# Fitting a minibinder to an arginine-rich patch of a UPF0235 protein

A protein surface crowded with arginines poses an awkward chemical problem. Its charged groups sit on long, flexible side chains and are already well served by water, so a binder has to repay the cost of burying them. The site considered here, on the UPF0235 protein EYQ81_13020 from Alphaproteobacteria, mixed arginines with a few nonpolar side chains across strands and loops.

Target sequence: MPTFQLPFTIRGDRVRVLVRVTPKASRIEVSGTELGADGRTYLKVRVTTASENGKANRAVIKLLAKLWGAEVTLISGATARLKALVISGDATSQLRHLQEWLKQHQTGAH

Starting binder, 82 residues: SINVKEMIELLKEVLPKLALKIAESELAGDYEAADFYEEYYIKFQNMLEDLEAMLANGDPKADKVAADFYNKHKDFIEEELQ

A model of the two together, with the target as the first chain:
């Protein structure tokens, strides 16, 4: 799968993830991907709180860390809907893992 | 001072330039530069969406928010638009 269609890319020795948060949703979940105006793909994440507070950040980090089995760190967009995160672990192994994970979710019922 | 409509137009001009700088930095393997421009891109794109929503809702604070954002970032914006 071409890398421009993925919200994951290698930045130095770690994987960077782009996320767009939908606040005040009915449940916390990953809801797909979206092409941004910058030509880059963002992972869509729904949270139940407002996107501007620390609770939304913690919810996103907790959800993604659980889904991916890795530590997730916010590097940009702490008070905003668009966010950049980095993922712990070997970048090549994690990129492959996340790409496979996304393929399973893109082919799901949503 | 700049009003909300003028700031929206300015952001629409600057954001594609930032997107290009990110892509160029990534291609060059300059990840420090890519992270720098990406932080600005995310901040500016979020502000554009906020200002568009405020304008659509007739929010009386829209012009002040736009002016404050411009004043905070004007040297950067002017440099990128050269």

The structures and outcomes were all computed, and no affinity measurement supports any of them.

In the starting model, the binder met the target mainly through helix 2, with some help from helix 1. Binder residues E26, D35 and E38 faced the target's strand arginines R11, R16 and R40. Further along, binder residues I42, Q45 and N46 lay against target L82, while E49 and D50 reached target R20 and R81. At each step, a script made one edit to the best design so far, and the edit was carried forward only if it improved the prediction.

## Helix 2 beside target R11 and L82

Step 1 introduced A34F, and the binder was predicted to bind the target less readily. The alanine, on helix 2, had only grazed target R11. With phenylalanine there, no reliable bound arrangement emerged, leaving no new contacts to inspect. A large ring may have been hard to accommodate so near the arginine. The edit was dropped.

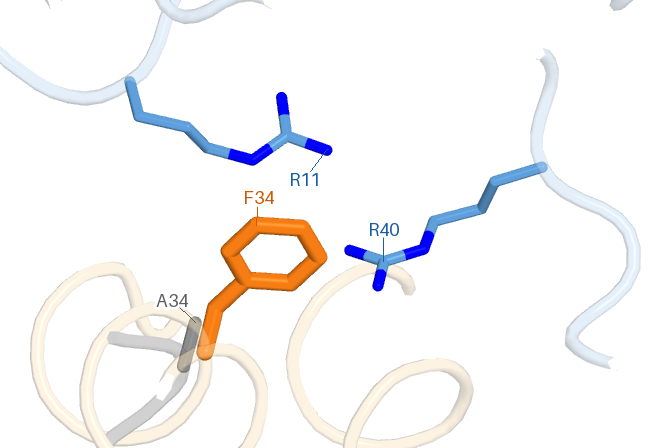
The A34F edit near target R11 and R40, with the old side chain in gray, the new one in orange and target residues in blue. These views use one predicted model apiece and draw its polar contacts as dashes; the discussion ignores those that don't recur across predictions.

In step 2, the binder with Q45N was a far stronger predicted hit than the starting design. Both glutamine and asparagine rested against target L82 from helix 2, so the visible changes lay with their neighbors. Binder N46 gave up its contact and backbone hydrogen bond with L82 and instead bonded to the backbone of target T79 and R81. Binder I42 also reached target K83. Asparagine keeps the amide but is one methylene shorter, which plausibly let the helix settle more comfortably against the target loop. This became the best design so far, and Q45N was carried forward.

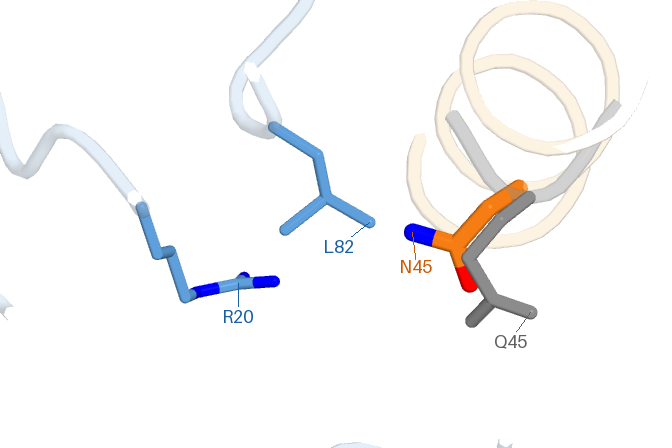
The Q45N edit with target R20 and L82.

Step 3 tried A34F again, now alongside N45, and predicted binding went down sharply. Once more, the alanine's light touch on target R11 gave way to a complex that could not be modelled with confidence. Seeing this in both backgrounds suggested that a residue making little contact need not have spare room around it. The alanine stayed.

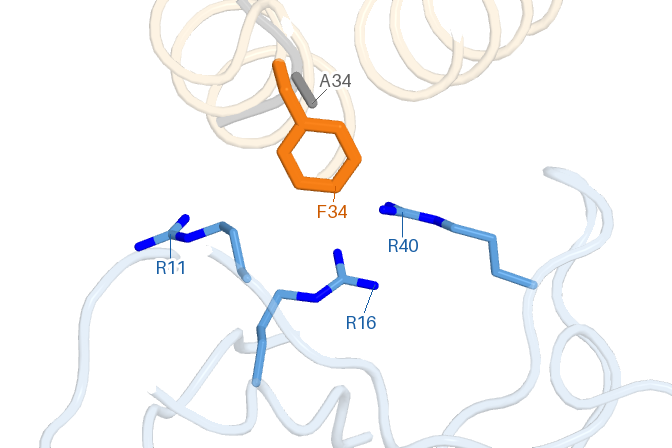
The A34F edit with target R11, R16 and R40.

## Around the edges of the site

Step 4 was I22A, which was expected to make the binder stick much less tightly. The isoleucine, on helix 1, had leaned against target R40, and the alanine variant had no dependable placement on the target. Trimming the side chain removed nonpolar surface that could have cushioned the arginine or braced the binder's own helices, and the contacts could not distinguish those roles. I22 was retained.

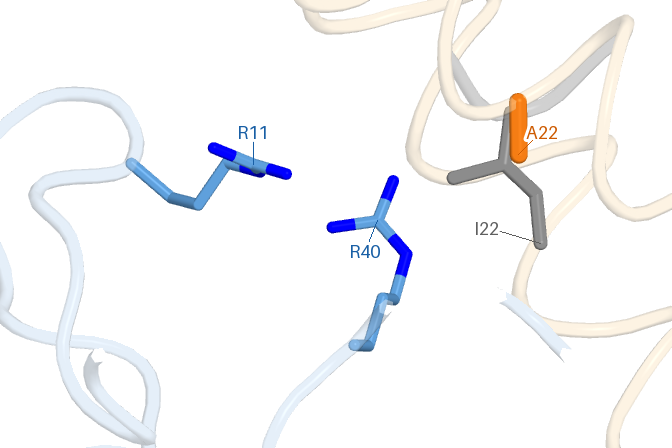
The I22A edit with target R11 and R40.

With D50L in step 5, the binder was predicted to bind far less readily. The aspartate, further along helix 2, had formed a salt bridge with R81 in the target loop. Leucine offers a guanidinium group neither an opposite charge nor a hydrogen bond, and the variant yielded no trustworthy complex. The lost pairing was the likeliest cause, and the edit was set aside.

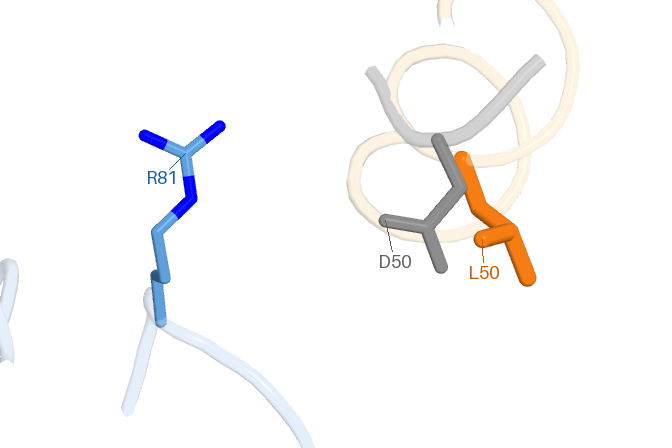
The D50L edit with target R81.

The binder with D35Q, in step 6, was a predicted hit comparable to the best design so far. This helix 2 position exchanged a salt bridge with target R11 for contact with target I75. Elsewhere, binder I42 picked up target S76, while binder E49 no longer lay against target R81. The gains and losses seemed to cancel, perhaps because binder E26 and E38 were also available to serve R11. With no improvement, D35 stayed.

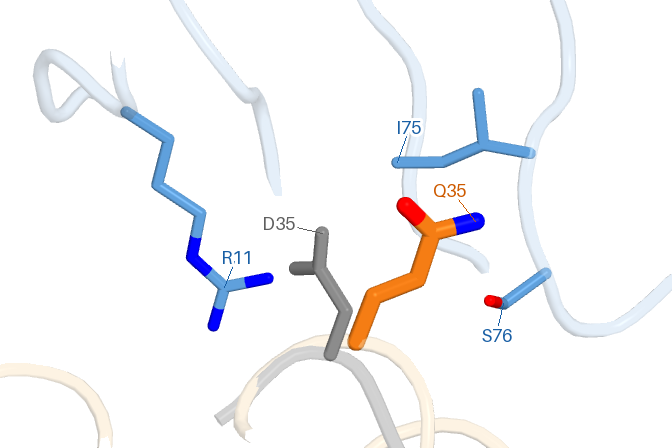
The D35Q edit with target R11, I75 and S76.

## The target loop and the arginines

Step 7 made N46W, and computed binding fell steeply. From helix 2, the asparagine had hydrogen-bonded to the target backbone at T79 and R81 and touched A80. Tryptophan kept only the A80 contact. The disturbance spread, as binder D50 lost its salt bridge to target R81 and binder E49 lost its close packing with the same residue. A small amide can both donate and accept hydrogen bonds along an exposed backbone, and the bulky indole apparently could not take its place. The edit was discarded.

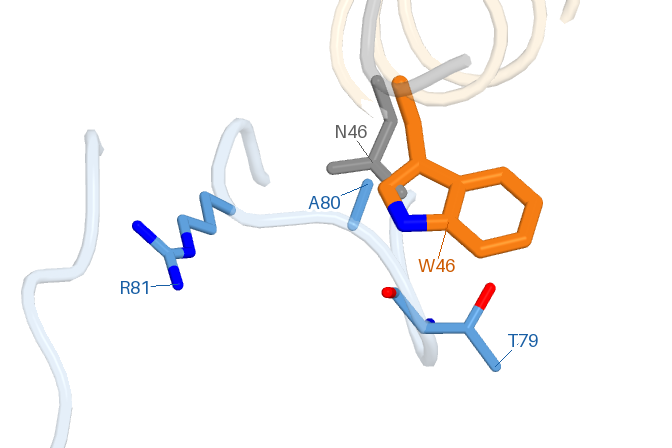
The N46W edit with target T79, A80 and R81.

Put simply, E26R in step 8 made for a much looser predicted grip. The glutamate had reached from helix 1 to lie along target R11 and form a salt bridge with it. After the edit, no convincing complex was found. Reversing the charge removed a partner for R11 and probably added repulsion, so the glutamate was kept.

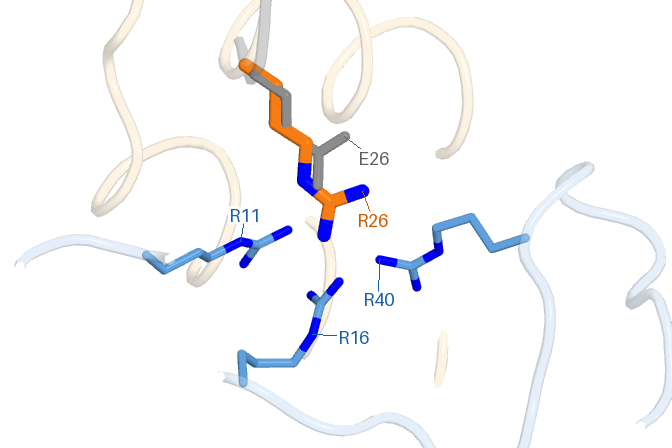
The E26R variant laid onto the earlier design's pose, with target R11, R16 and R40.

Step 9 brought in E38Q, and the binder was expected to bind far less readily. Binder E38, on helix 2, had formed salt bridges with target R11, R16 and R40 and also rested against R40. The glutamine variant could not be placed reliably. Because the two side chains are nearly the same shape, the likely trouble was that the charge had gone with nothing to compensate for it. The edit was not kept.

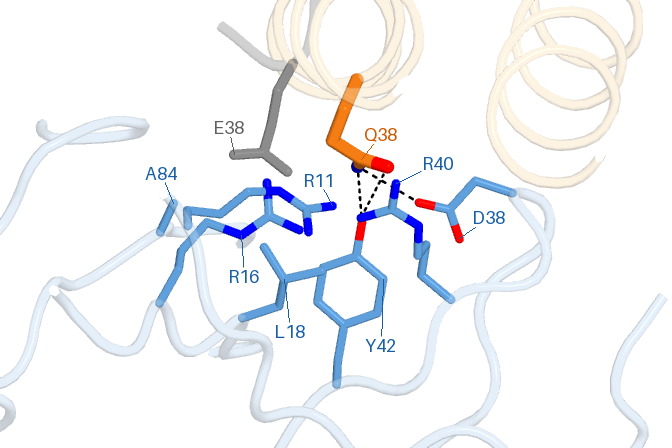
The E38Q edit among target residues including R11, R16 and R40.

The D50W binder of step 10 was a far weaker predicted hit than the best design so far. The edit removed the salt bridge to target R81, and the bound position became uncertain. Tryptophan can stack against arginine, but there was no sign that it did so here. Together with the leucine result, this pointed to a need for the carboxylate, and D50 stayed.

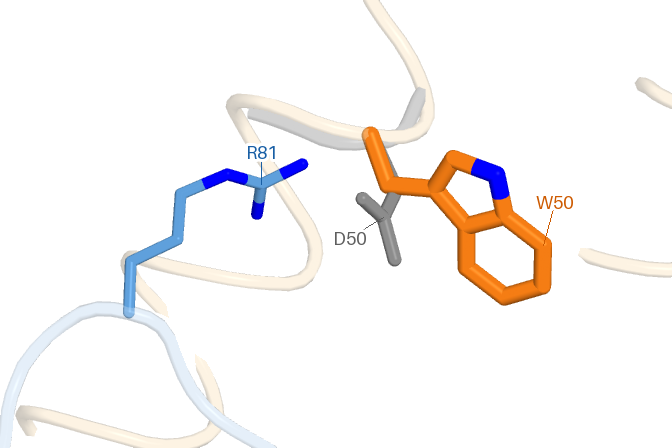
The D50W variant laid onto the earlier design's pose, with target R81.

For E49L in step 11, predicted binding dropped heavily. This helix 2 glutamate had made salt bridges to R20 on a target strand and R81 in the loop, while also lying along R81. Leucine might have preserved some nonpolar contact, but it could pair with neither charge, and no credible complex resulted. E49 was retained, its link between strand and loop apparently important.

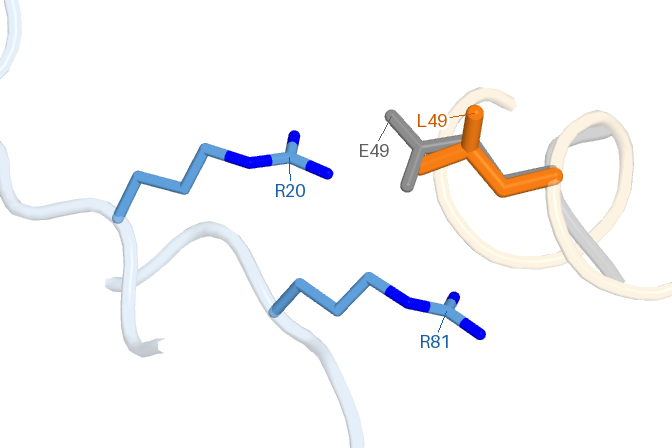
The E49L variant laid onto the earlier design's pose, with target R20 and R81.

## Along the face of helix 2

Step 12, Y41F, was modelled as making the binder stick less tightly. The tyrosine had rested against D38 in a target loop and hydrogen-bonded to its backbone. Phenylalanine preserved the ring contact but lost the bond. Since the two residues differ only by a hydroxyl, this was fairly direct evidence that the hydroxyl contributed. The tyrosine stayed.

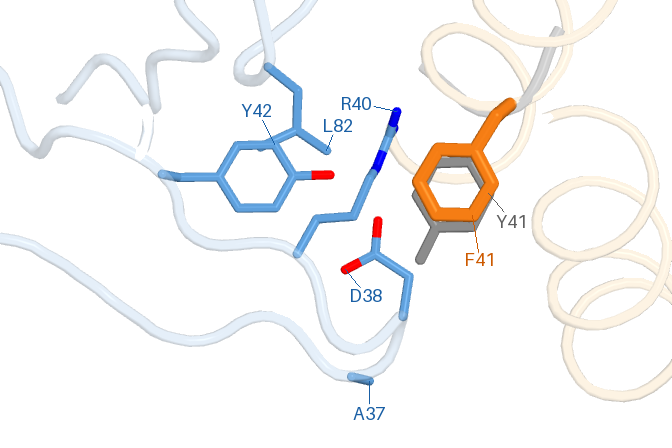
The Y41F edit with target A37, D38, R40, Y42 and L82.

After E39R in step 13, the binder was predicted to bind much less readily. Old and new side chains alike only brushed target S76, so the contacts did not explain the loss. One possibility was that swapping a negative charge for a positive one weakened the general attraction to this basic surface. The edit was dropped.

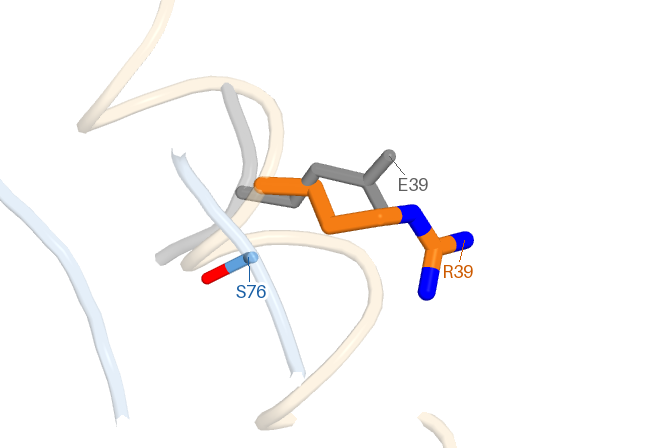
The E39R edit with target S76.

In step 14, the binder with N46M was a much weaker predicted hit than the best design so far. Methionine lacked the amide that had bonded to the target's T79–R81 loop, and the modelling gave no secure placement. As a flexible chain had fared poorly just as a rigid ring had, the missing polar group or the extra length seemed the common problem. N46 was kept.

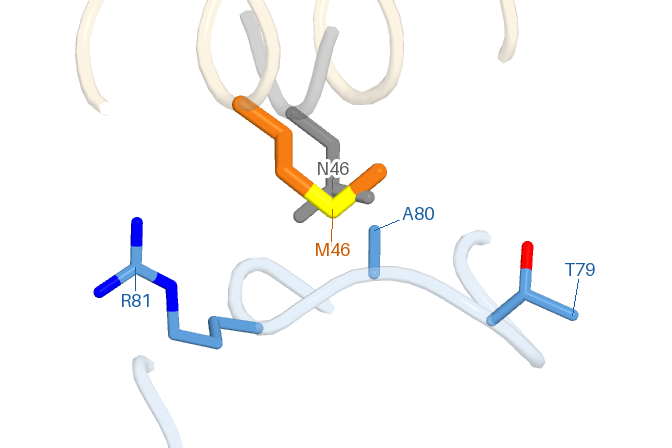
The N46M edit with target T79, A80 and R81.

## The strand surface and nearby loops

With E38W in step 15, predicted binding stayed about level. Binder position 38 lost its salt bridges to target R11, R16 and R40, but the indole nestled against target L18, R40, Y42 and A84, and the tryptophan hydrogen-bonded to target D38 and Y42. The other binder acids rearranged, with E26 switching from R11 to R40 and D35 gaining R16 and R40. Binder I22 lost touch with target R40, as did binder I42 with target K83.

The charge at binder position 38 was therefore replaceable in the models. Tryptophan seemed to pay for its removal with broad new contact, which glutamine presumably could not supply. The exchange only broke even, so E38 stayed.

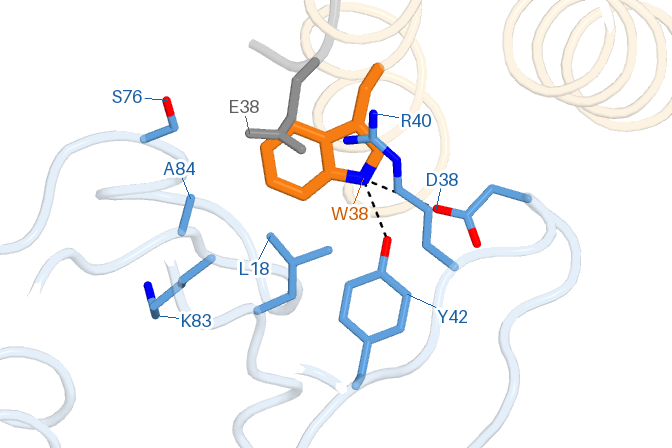
The E38W edit among target residues including L18, D38, R40, Y42 and A84.

Step 16 tested E26F, which was expected to loosen the binder's hold greatly. The salt bridge from helix 1 to target R11 was removed, and no well-defined complex took shape. Phenylalanine brought no positive charge, so repulsion alone could not account for both results at this position. The shared loss of an acid facing the arginines was the simpler reading, and the edit was discarded.

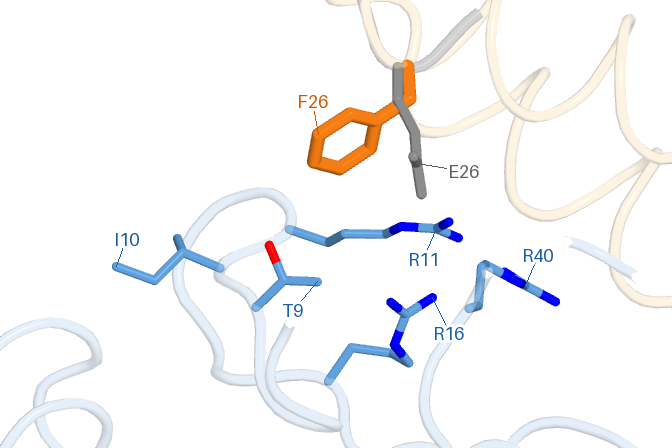
The E26F variant laid onto the earlier design's pose, with target residues including R11, R16 and R40.

Step 17 introduced I42F, and the binder was predicted to bind more readily. The isoleucine on helix 2 had touched target L82 and K83. Phenylalanine kept those contacts and extended to target Y42, S76, G77 and A84, suggesting that it filled space the smaller side chain had left open. Binder D35 gained a salt bridge to target R16, and binder E38 now touched and hydrogen-bonded to target S76.

There were losses too: binder I22 left target R40, binder E38 released R11, and binder N46 lost its bond to the T79 backbone. The broader packing appeared to outweigh them, and I42F was carried forward into the best design so far.

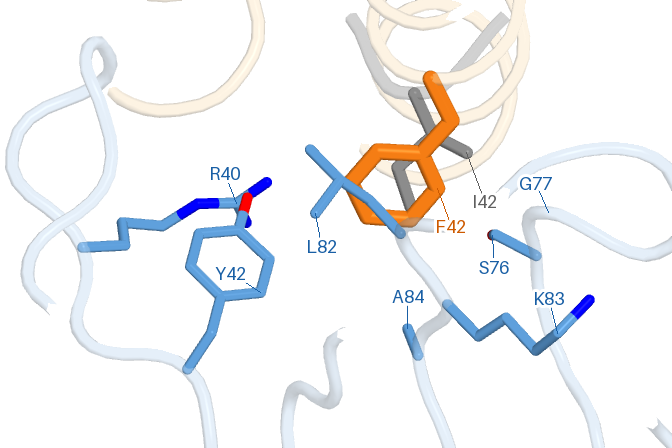
The I42F edit among target residues including Y42, S76, G77, L82, K83 and A84.

## The assembled interface

The best design overall combined Q45N and I42F. Its predicted binding was far better than that of the starting design, and its interface was modelled with confidence.

Final binder sequence: SINVKEMIELLKEVLPKLALKIAESELAGDYEAADFYEEYYFKFNNMLEDLEAMLANGDPKADKVAADFYNKHKDFIEEELQ

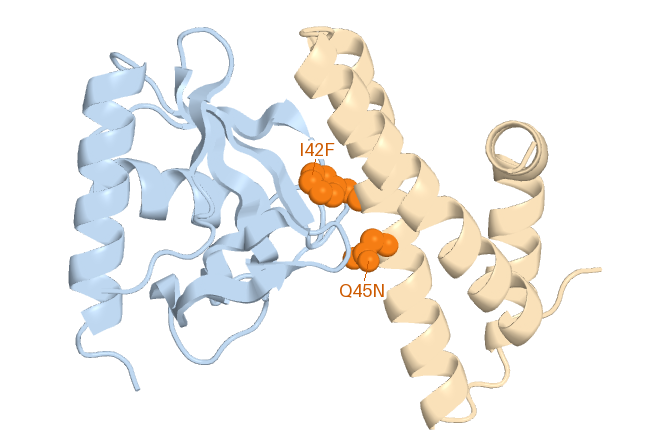
The whole final complex, with the target in pale blue, the binder in pale orange and the side chains changed by Q45N and I42F as orange spheres.

## What this target wants from a binder

The predictions favored a well-filled center flanked by acids. At the center, they preferred phenylalanine at binder position 42, against target Y42, L82 and their neighbors, and the shorter amide, asparagine, at position 45. Binder N46 and Y41 supplied polar groups matched to the target backbone at R81 and D38, respectively.

On one flank, the models favored binder E49 and D50 for target R20 and R81. On the other, they favored binder E26 for target R11, with D35 and E38 serving the R11, R16 and R40 cluster. Glutamine at 35 and tryptophan at 38 were tolerated, each making new contacts, but neither brought a predicted gain.

The predictions argued against arginine at binder positions 26 and 39, nonpolar replacements at 26, 46, 49 and 50, glutamine at 38 and removal of the hydroxyl at 41. They also favored keeping position 34 small and position 22 an isoleucine, whose value may have lain within the binder, since its target contact was absent from the final model. Added bulk improved predicted binding only at position 42, where it widened an existing contact without sacrificing a polar group.